# Designing a minibinder against a CASTOR ACT domain-containing protein

The target was a CASTOR ACT domain-containing protein from Chytriomycetaceae, possibly a single domain of it, and the binder was a 70-residue miniprotein.

Target sequence: MSTNTLTLSLLSDTYTIAKWKPAAIVSLWPLLLPLTEPKTPKSFFSLSVTHEEASLVVPHQIVANLQSQLELKTKDFPLSTEEGYAAFMVHGPLDFALVGILAQLTTALAKESISVFAVSTFNTDYILVKKDKAQAAIDAWKTHSNSFAVNIIQ

Starting binder: MEILFGDFLIVIVRGNASDFPDLAELIEYIRRKFREYAKKHPDFDPFSFSVTNDSPNELAMFMLLKKKPQ

Folding the sequences together gives this model.
Amino acid sequence: MSTNTLTLSLLSDTYTIAKWKPAAIVSLWPLLLPLTEPKTPKSFFSLSVTHEEASLVVPHQIVANLQSQLELKTKDFPLSTEEGYAAFMVHGPLDFALVGILAQLTTALAKESISVFAVSTFNTDYILVKKDKAQAAIDAWKTHSNSFAVNIIQ
Amino acid sequence: MEILFGDFLIVIVRGNASDFPDLAELIEYIRRKFREYAKKHPDFDPFSFSVTNDSPNELAMFMLLKKKPQ
Repeated sequence: MSTNTLTLSLLSDTYTIAKWKPAAIVSLWPLLLPLTEPKTPKSFFSLSVTHEEASLVVPHQIVANLQSQLELKTKDFPLSTEEGYAAFMVHGPLDFALVGILAQLTTALAKESISVFAVSTFNTDYILVKKDKAQAAIDAWKTHSNSFAVNIIQ
Repeated sequence: MEILFGDFLIVIVRGNASDFPDLAELIEYIRRKFREYAKKHPDFDPFSFSVTNDSPNELAMFMLLKKKPQ
């Protein structure tokens, strides 16, 4: 990694974003805990809870299992799902540059009219775009990044 | 860790997934943290939380509090 290079890794899984009514967290959480075990290739999940919804970002292959288990135990079906996301992991550390780097990455995508969903962890950002836009996202970052060169690891 | 950003107070903590085997443990931890930070910042209300796993046995917990309407 050079001094002016920002590295992103394209994760191998396709991701799904799904939401349920908030009460579904009772059934979702025990199903998510096993996913915290070490995994190769690298993956992540994120569960967000508001008074309106429980929203989950997760590898697509997990969704069918979650749905099967939820249907057996409850009648909680997702309110909506959006499939087909590619996920790019932004390599850290990001604590002081989180707003600046993420803003530049998302601004570059906006210039090409590419929709984005972003998830932050403690030291890492994940940028999700529709899979059919993944190459366009890479091209946009290489074209519109003024402060750094973008390196993509696949 | 606490970050004030506009109308939001962002609270970020790390934990081990093994410490939260049931939803009850997780929710009680989150509620306790919301009460702790709401007491320190009485002009903010609990708003939402997120739990993310991207490393073995590690949880990043993001809690958002929103400034009360004037």

The site on the target combined a helical stretch (I25 to T36), a strand (F45 to T50), a second region spanning V119 to Y126, and adjoining loops. All structures and binding outcomes here were computed, and none was measured. Each step mutated the working design, meaning the best one so far. At the outset, this was the starting binder, which had no reliably modelled position on the target.

## The binder's strands and connecting loop

Step 1 made N57E in a binder loop, where the asparagine had no established contacts. The predicted effect on binding was unfavorable. The mutation added a negative charge, but without a dependable model of the complex the loss could not be explained.

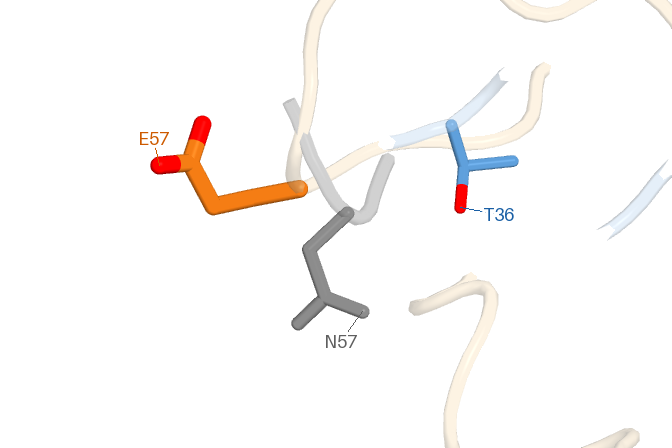
N57E is shown near target T36, with the old side chain gray, the new one orange and target residues blue. These views use one predicted model apiece and draw its polar contacts as dashes; the description keeps to bonds found in a majority of the models.

Step 2 combined R14K in the second strand with F49L/N53S in the third, all at positions without known partners. Predicted affinity went down. The binder's placement remained uncertain, and no single mutation could be blamed.

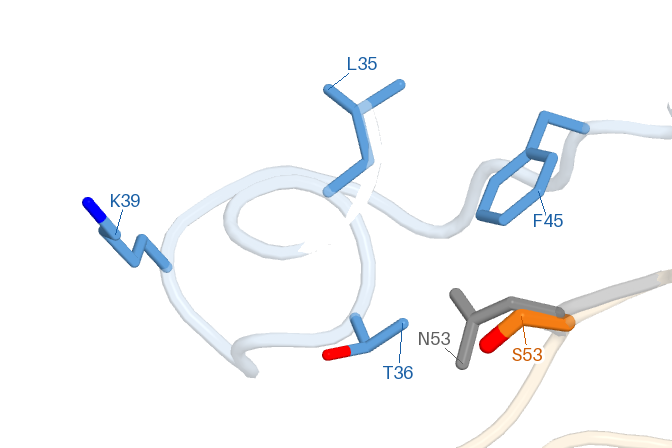
N53S is shown with target L35, T36, K39 and F45.

Step 3 tried V51F, replacing a third-strand valine whose contacts were likewise unknown. Introducing it lowered the computed affinity. No convincing complex emerged, so it was only a guess that the aromatic ring was too bulky.

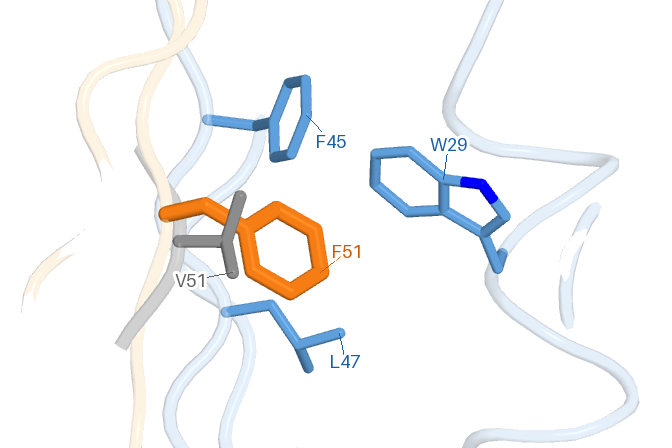
V51F is shown with target W29, F45 and L47.

Step 4 placed N53W on the same strand, where the asparagine still had no assigned partner. With this mutation, binding was expected to be poorer. The much larger side chain did not settle the binder onto the target.

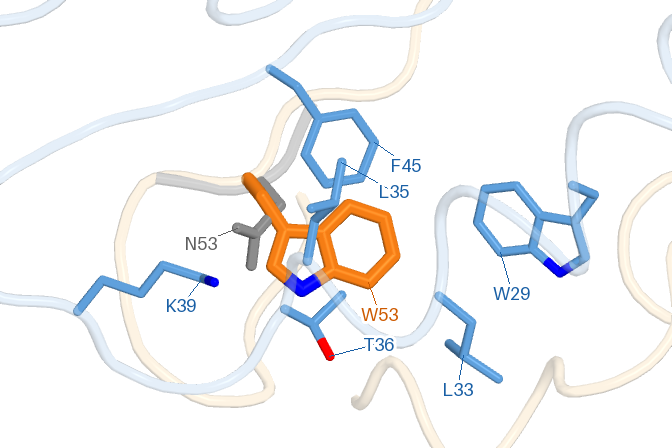
N53W is shown with target W29, L33, L35, T36, K39 and F45.

Step 5 made L64I, exchanging a fourth-strand leucine with no known contacts for its isomer. The predicted effect was essentially neutral. I64 made no consistent contact with the target, which may explain why, and the mutation was not kept.

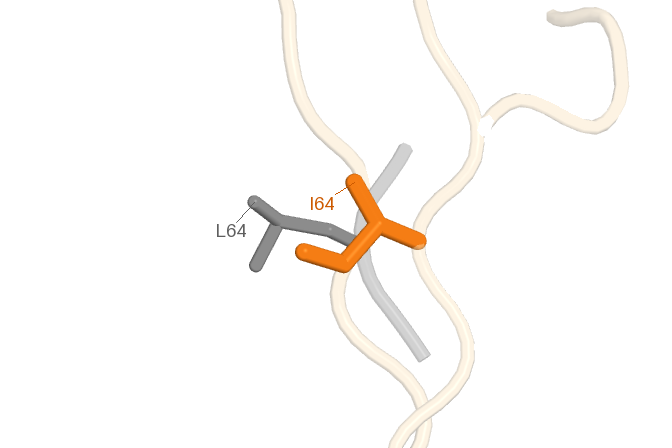
L64I is shown with no target residue close enough to be drawn.

Step 6 tested S48F at a third-strand serine of the binder, also without established contacts. Predicted affinity stayed about the same. The complex was still poorly defined, and the starting sequence remained the working design.

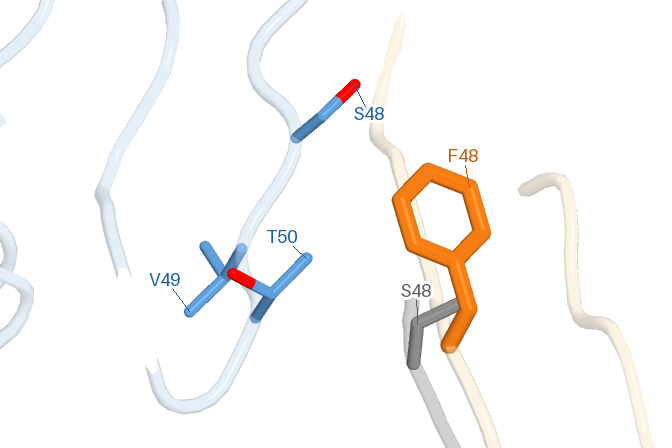
Binder mutation S48F is shown with target S48, V49 and T50.

## Around target W29 and F45

Step 7 revisited the third-strand valine, its contacts still unresolved, with V51I. The mutation raised the computed affinity and was carried forward. The binder now had a credible placement, in which I51 rested against target W29 and formed a backbone hydrogen bond with target L47. Isoleucine keeps the β-branching that suits a strand while adding one carbon. It probably reached the tryptophan better than valine, without the bulk of phenylalanine.

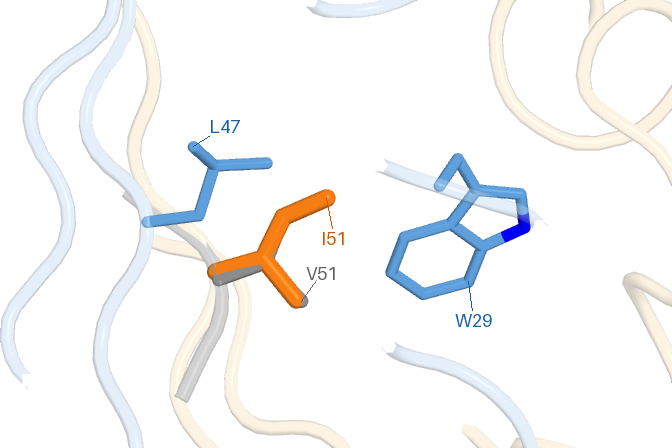
V51I is shown with target W29 and L47.

Step 8 made F20L at a binder loop residue whose backbone hydrogen-bonded to target W29. Binding was predicted to be poorer, and the binder's placement became uncertain again. Leucine has the same backbone groups, so the ring may have helped hold the loop in shape.

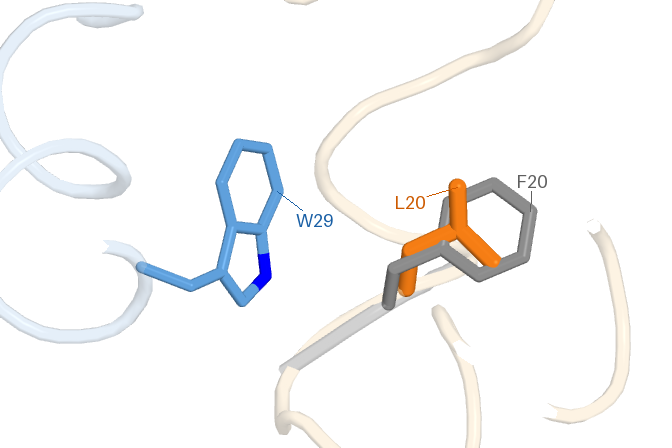
F20L is shown with target W29.

Step 9 tried N53V. The asparagine lay against target T36 and F45 and shared a backbone hydrogen bond with F45. The predicted effect was unfavorable, and the complex lost its definition. Since tryptophan had also fared worse, this strand-end position seemed to suit a compact polar residue better than a hydrophobic one.

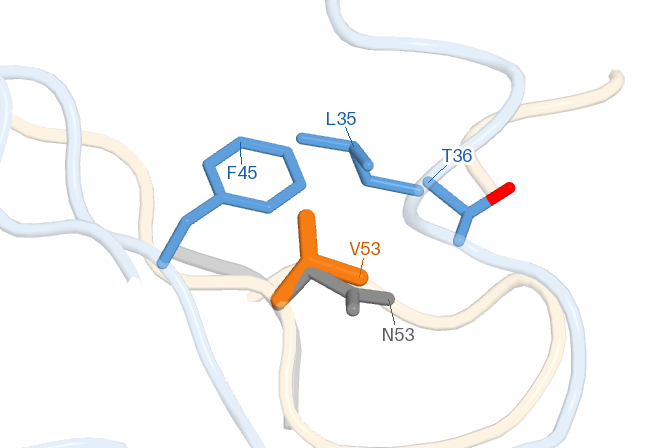
N53V is shown with target L35, T36 and F45.

## The strands facing target S48 and T121

Step 10 introduced S50T/T52V/A60I. On the binder's third strand, S50 touched target S48, and T52 touched target S46 and T121. On the fourth, A60 lay against target F122. Predicted affinity went up, and all three mutations entered the working design. T50 added a hydrogen bond to target S48, while V52 kept the earlier contacts and also reached target V119. I60 only grazed F122, which binder M1 now contacted. Better hydrogen bonding and nonpolar packing were plausible causes, but no mutation was tested alone.

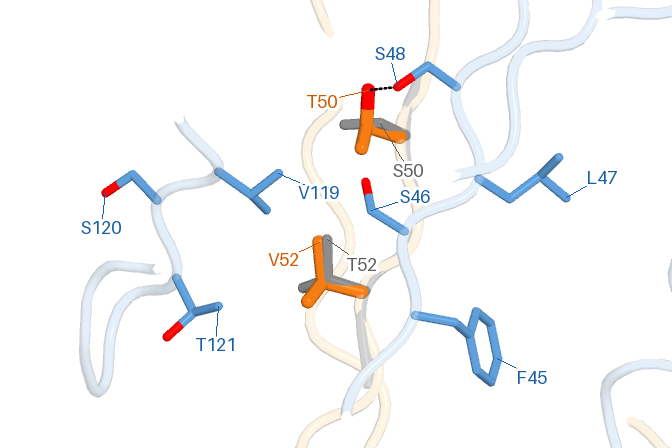
T52V and S50T are shown with target F45, S46, L47, S48, V119, S120 and T121.

Step 11 followed with I60S, replacing the isoleucine that had grazed target F122. This increased the modelled affinity and was retained. S60 sat against target T121 and hydrogen-bonded to the backbone of F122. Binder D54 gained packing and a hydrogen bond with T121, while binder M1 lost its F122 contact. A small hydroxyl group probably suited the exposed backbone here better than a bulky hydrocarbon, and may have let the neighboring loop approach.

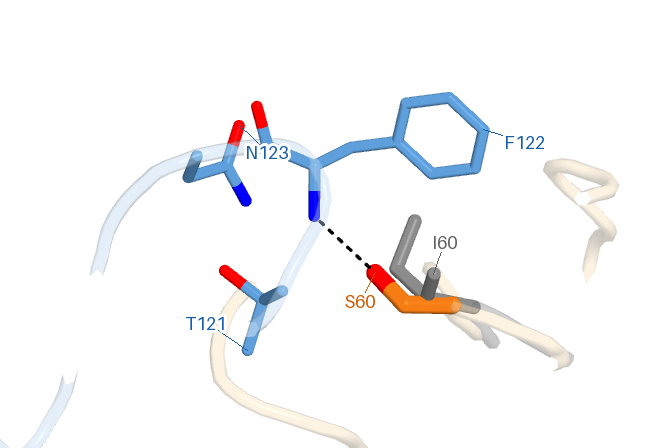
I60S is shown with target T121, F122 and N123.

## The binder's first helix and interface loops

Step 12 made L23F in the binder's first helix, where leucine contacted target I25 and V26. Binding was expected to be better, so the mutation was adopted. F23 touched the same two residues, and the contacts offered no clear explanation for the gain.

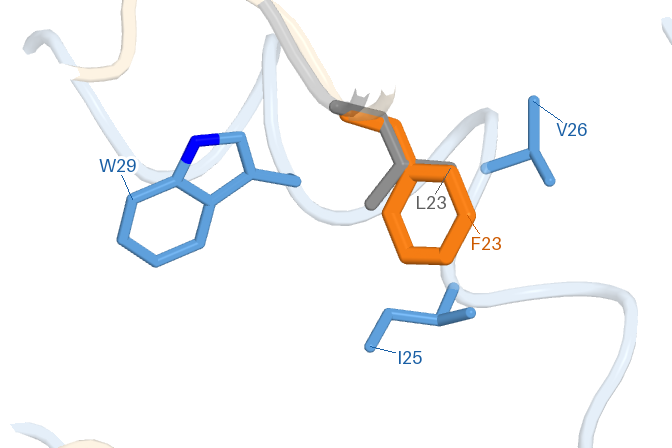
L23F is shown with target I25, V26 and W29.

Step 13 tested D54E in a binder loop. The aspartate hydrogen-bonded through its backbone to target K42, and both hydrogen-bonded to and packed against target T121 and Y126. The predicted effect was unfavorable. Glutamate kept all these contacts, but others changed. Binder V52 lost target V119, binder E58 lost its hydrogen bond to target N123, and binder S60 lost its packing on T121, although M1 regained F122. The extra methylene probably displaced the neighbors, so length mattered even with the charge unchanged.

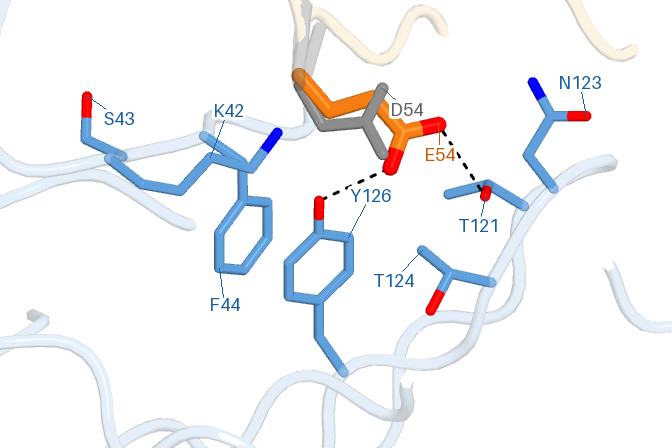
D54E is shown with target K42, T121, N123 and Y126 among the surrounding residues.

Step 14 made F23A, removing the ring that lay against target I25 and V26. Predicted affinity rose, and alanine joined the working design. A23 touched only V26. With both a larger and a smaller residue outperforming leucine, neither size nor contacts explained the pattern. Alanine's strong helix preference may have contributed, though it could not account for the earlier gain with phenylalanine.

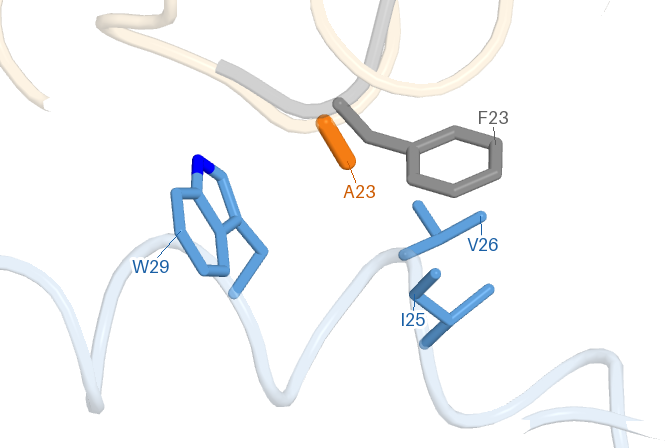
F23A is shown with target I25, V26 and W29.

Step 15 tried A17F at a binder loop alanine that touched target T36. Introducing it reduced the computed affinity. F17 reached target W29, L32 and L33 as well as T36, so broader contact did not mean a better prediction. The ring may have crowded the target helix.

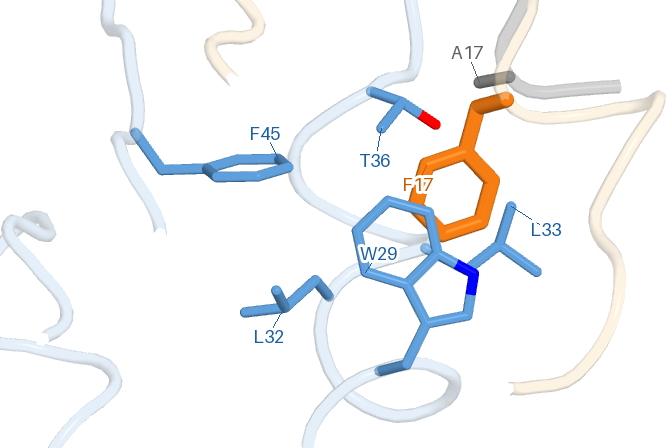
A17F is shown with target W29, L32, L33, T36 and F45.

## The binder's sheet and the loop beside target W29

Step 16 made M61R at a fourth-strand methionine with no persistent target contact. Binding was predicted to be far poorer, and the complex could no longer be modelled reliably. Strand side chains alternate between faces, so M61 probably pointed away from its interface neighbors and into the binder's core, where a charge would disturb the fold.

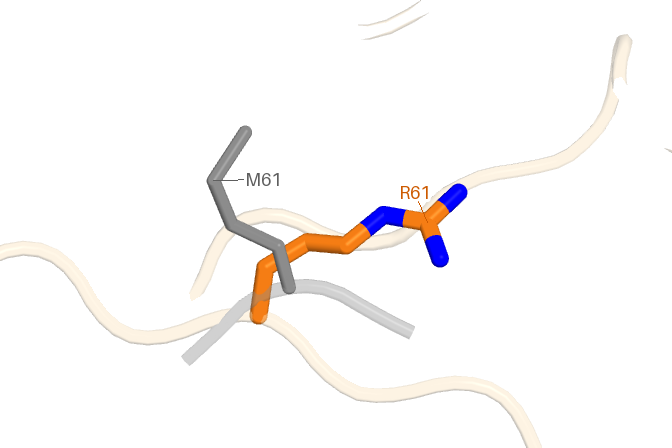
M61R is shown with no target residue close enough to be drawn.

Step 17 combined F47L/F49T/F62G. On the third strand, binder F47 brushed target T50 and H51, while binder F49 packed against target I25 and V49 and paired with the V49 backbone. On the fourth, F62 contacted target S120. The predicted effect was strongly unfavorable, and no dependable placement remained. Losing three aromatic rings and putting glycine in a strand could have weakened both interface and fold, but the individual contributions were unknown.

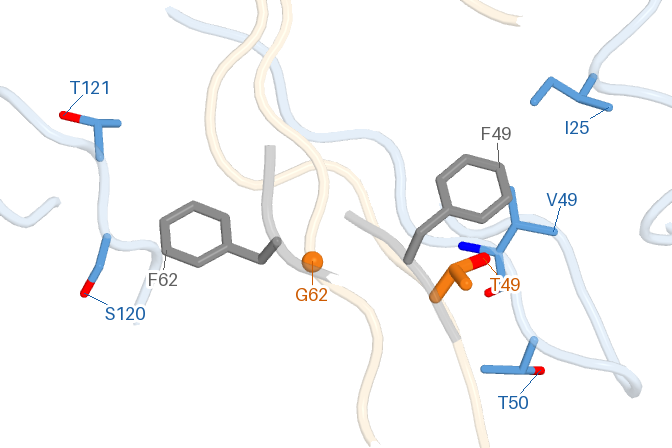
F49T and F62G are shown on the earlier design's pose, with target I25, V49, T50, S120 and T121.

Step 18 tested F20A. By now this loop phenylalanine packed against target W29 as well as hydrogen-bonding to it through the backbone. Predicted affinity fell. A20 kept both kinds of contact, though with much less surface to offer. Together with F20L, this suggested that the ring itself mattered, for packing or for loop shape.

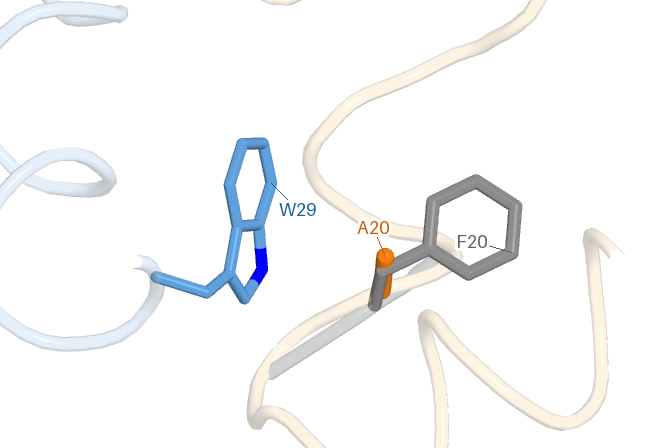
F20A is shown with target W29.

## The assembled interface

The best design came from step 14 and differed from the start by L23A/S50T/V51I/T52V/A60S. Its predicted binding was far better, and its interface was modelled with confidence.

Final binder: MEILFGDFLIVIVRGNASDFPDAAELIEYIRRKFREYAKKHPDFDPFSFTIVNDSPNELSMFMLLKKKPQ

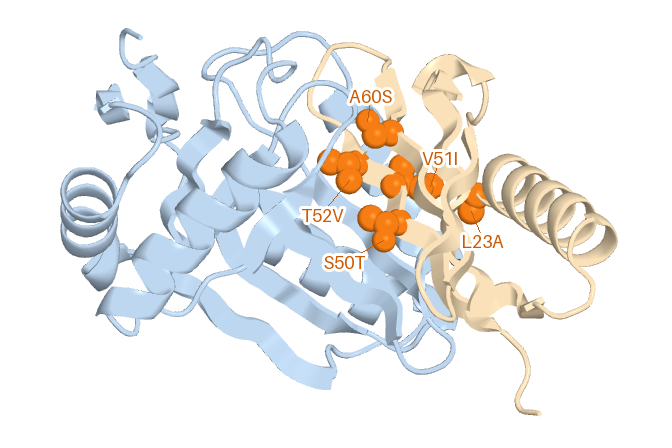
The final complex is shown with the target pale blue, the binder pale orange and the side chains that differ from the start as orange spheres.

The predictions favored a binder that paired its third strand with the target's, with binder F49, I51 and N53 hydrogen-bonding to the backbones of target V49, L47 and F45. Target W29 drew a hydrophobic cluster of binder F20, L26, I51 and L59, best served by an aromatic ring at 20 and a medium, β-branched side chain at 51. Binder T50 and V52 were accommodated along the strand, though their separate contributions were untested.

Around target T121 to Y126, the models favored short polar side chains, namely aspartate at binder position 54 and serine at 60, accompanied by E58. Binder I12, R14 and S60 contacted target F122. Facing the target's helical stretch, the preferred binder residues were alanine at 17 and 23 and asparagine at 53.

The predictions argued against large rings at binder positions 17, 51 and 53, a longer acid at 54, a charge at 61, and removing the phenylalanine at 20 or those at 47, 49 and 62 together.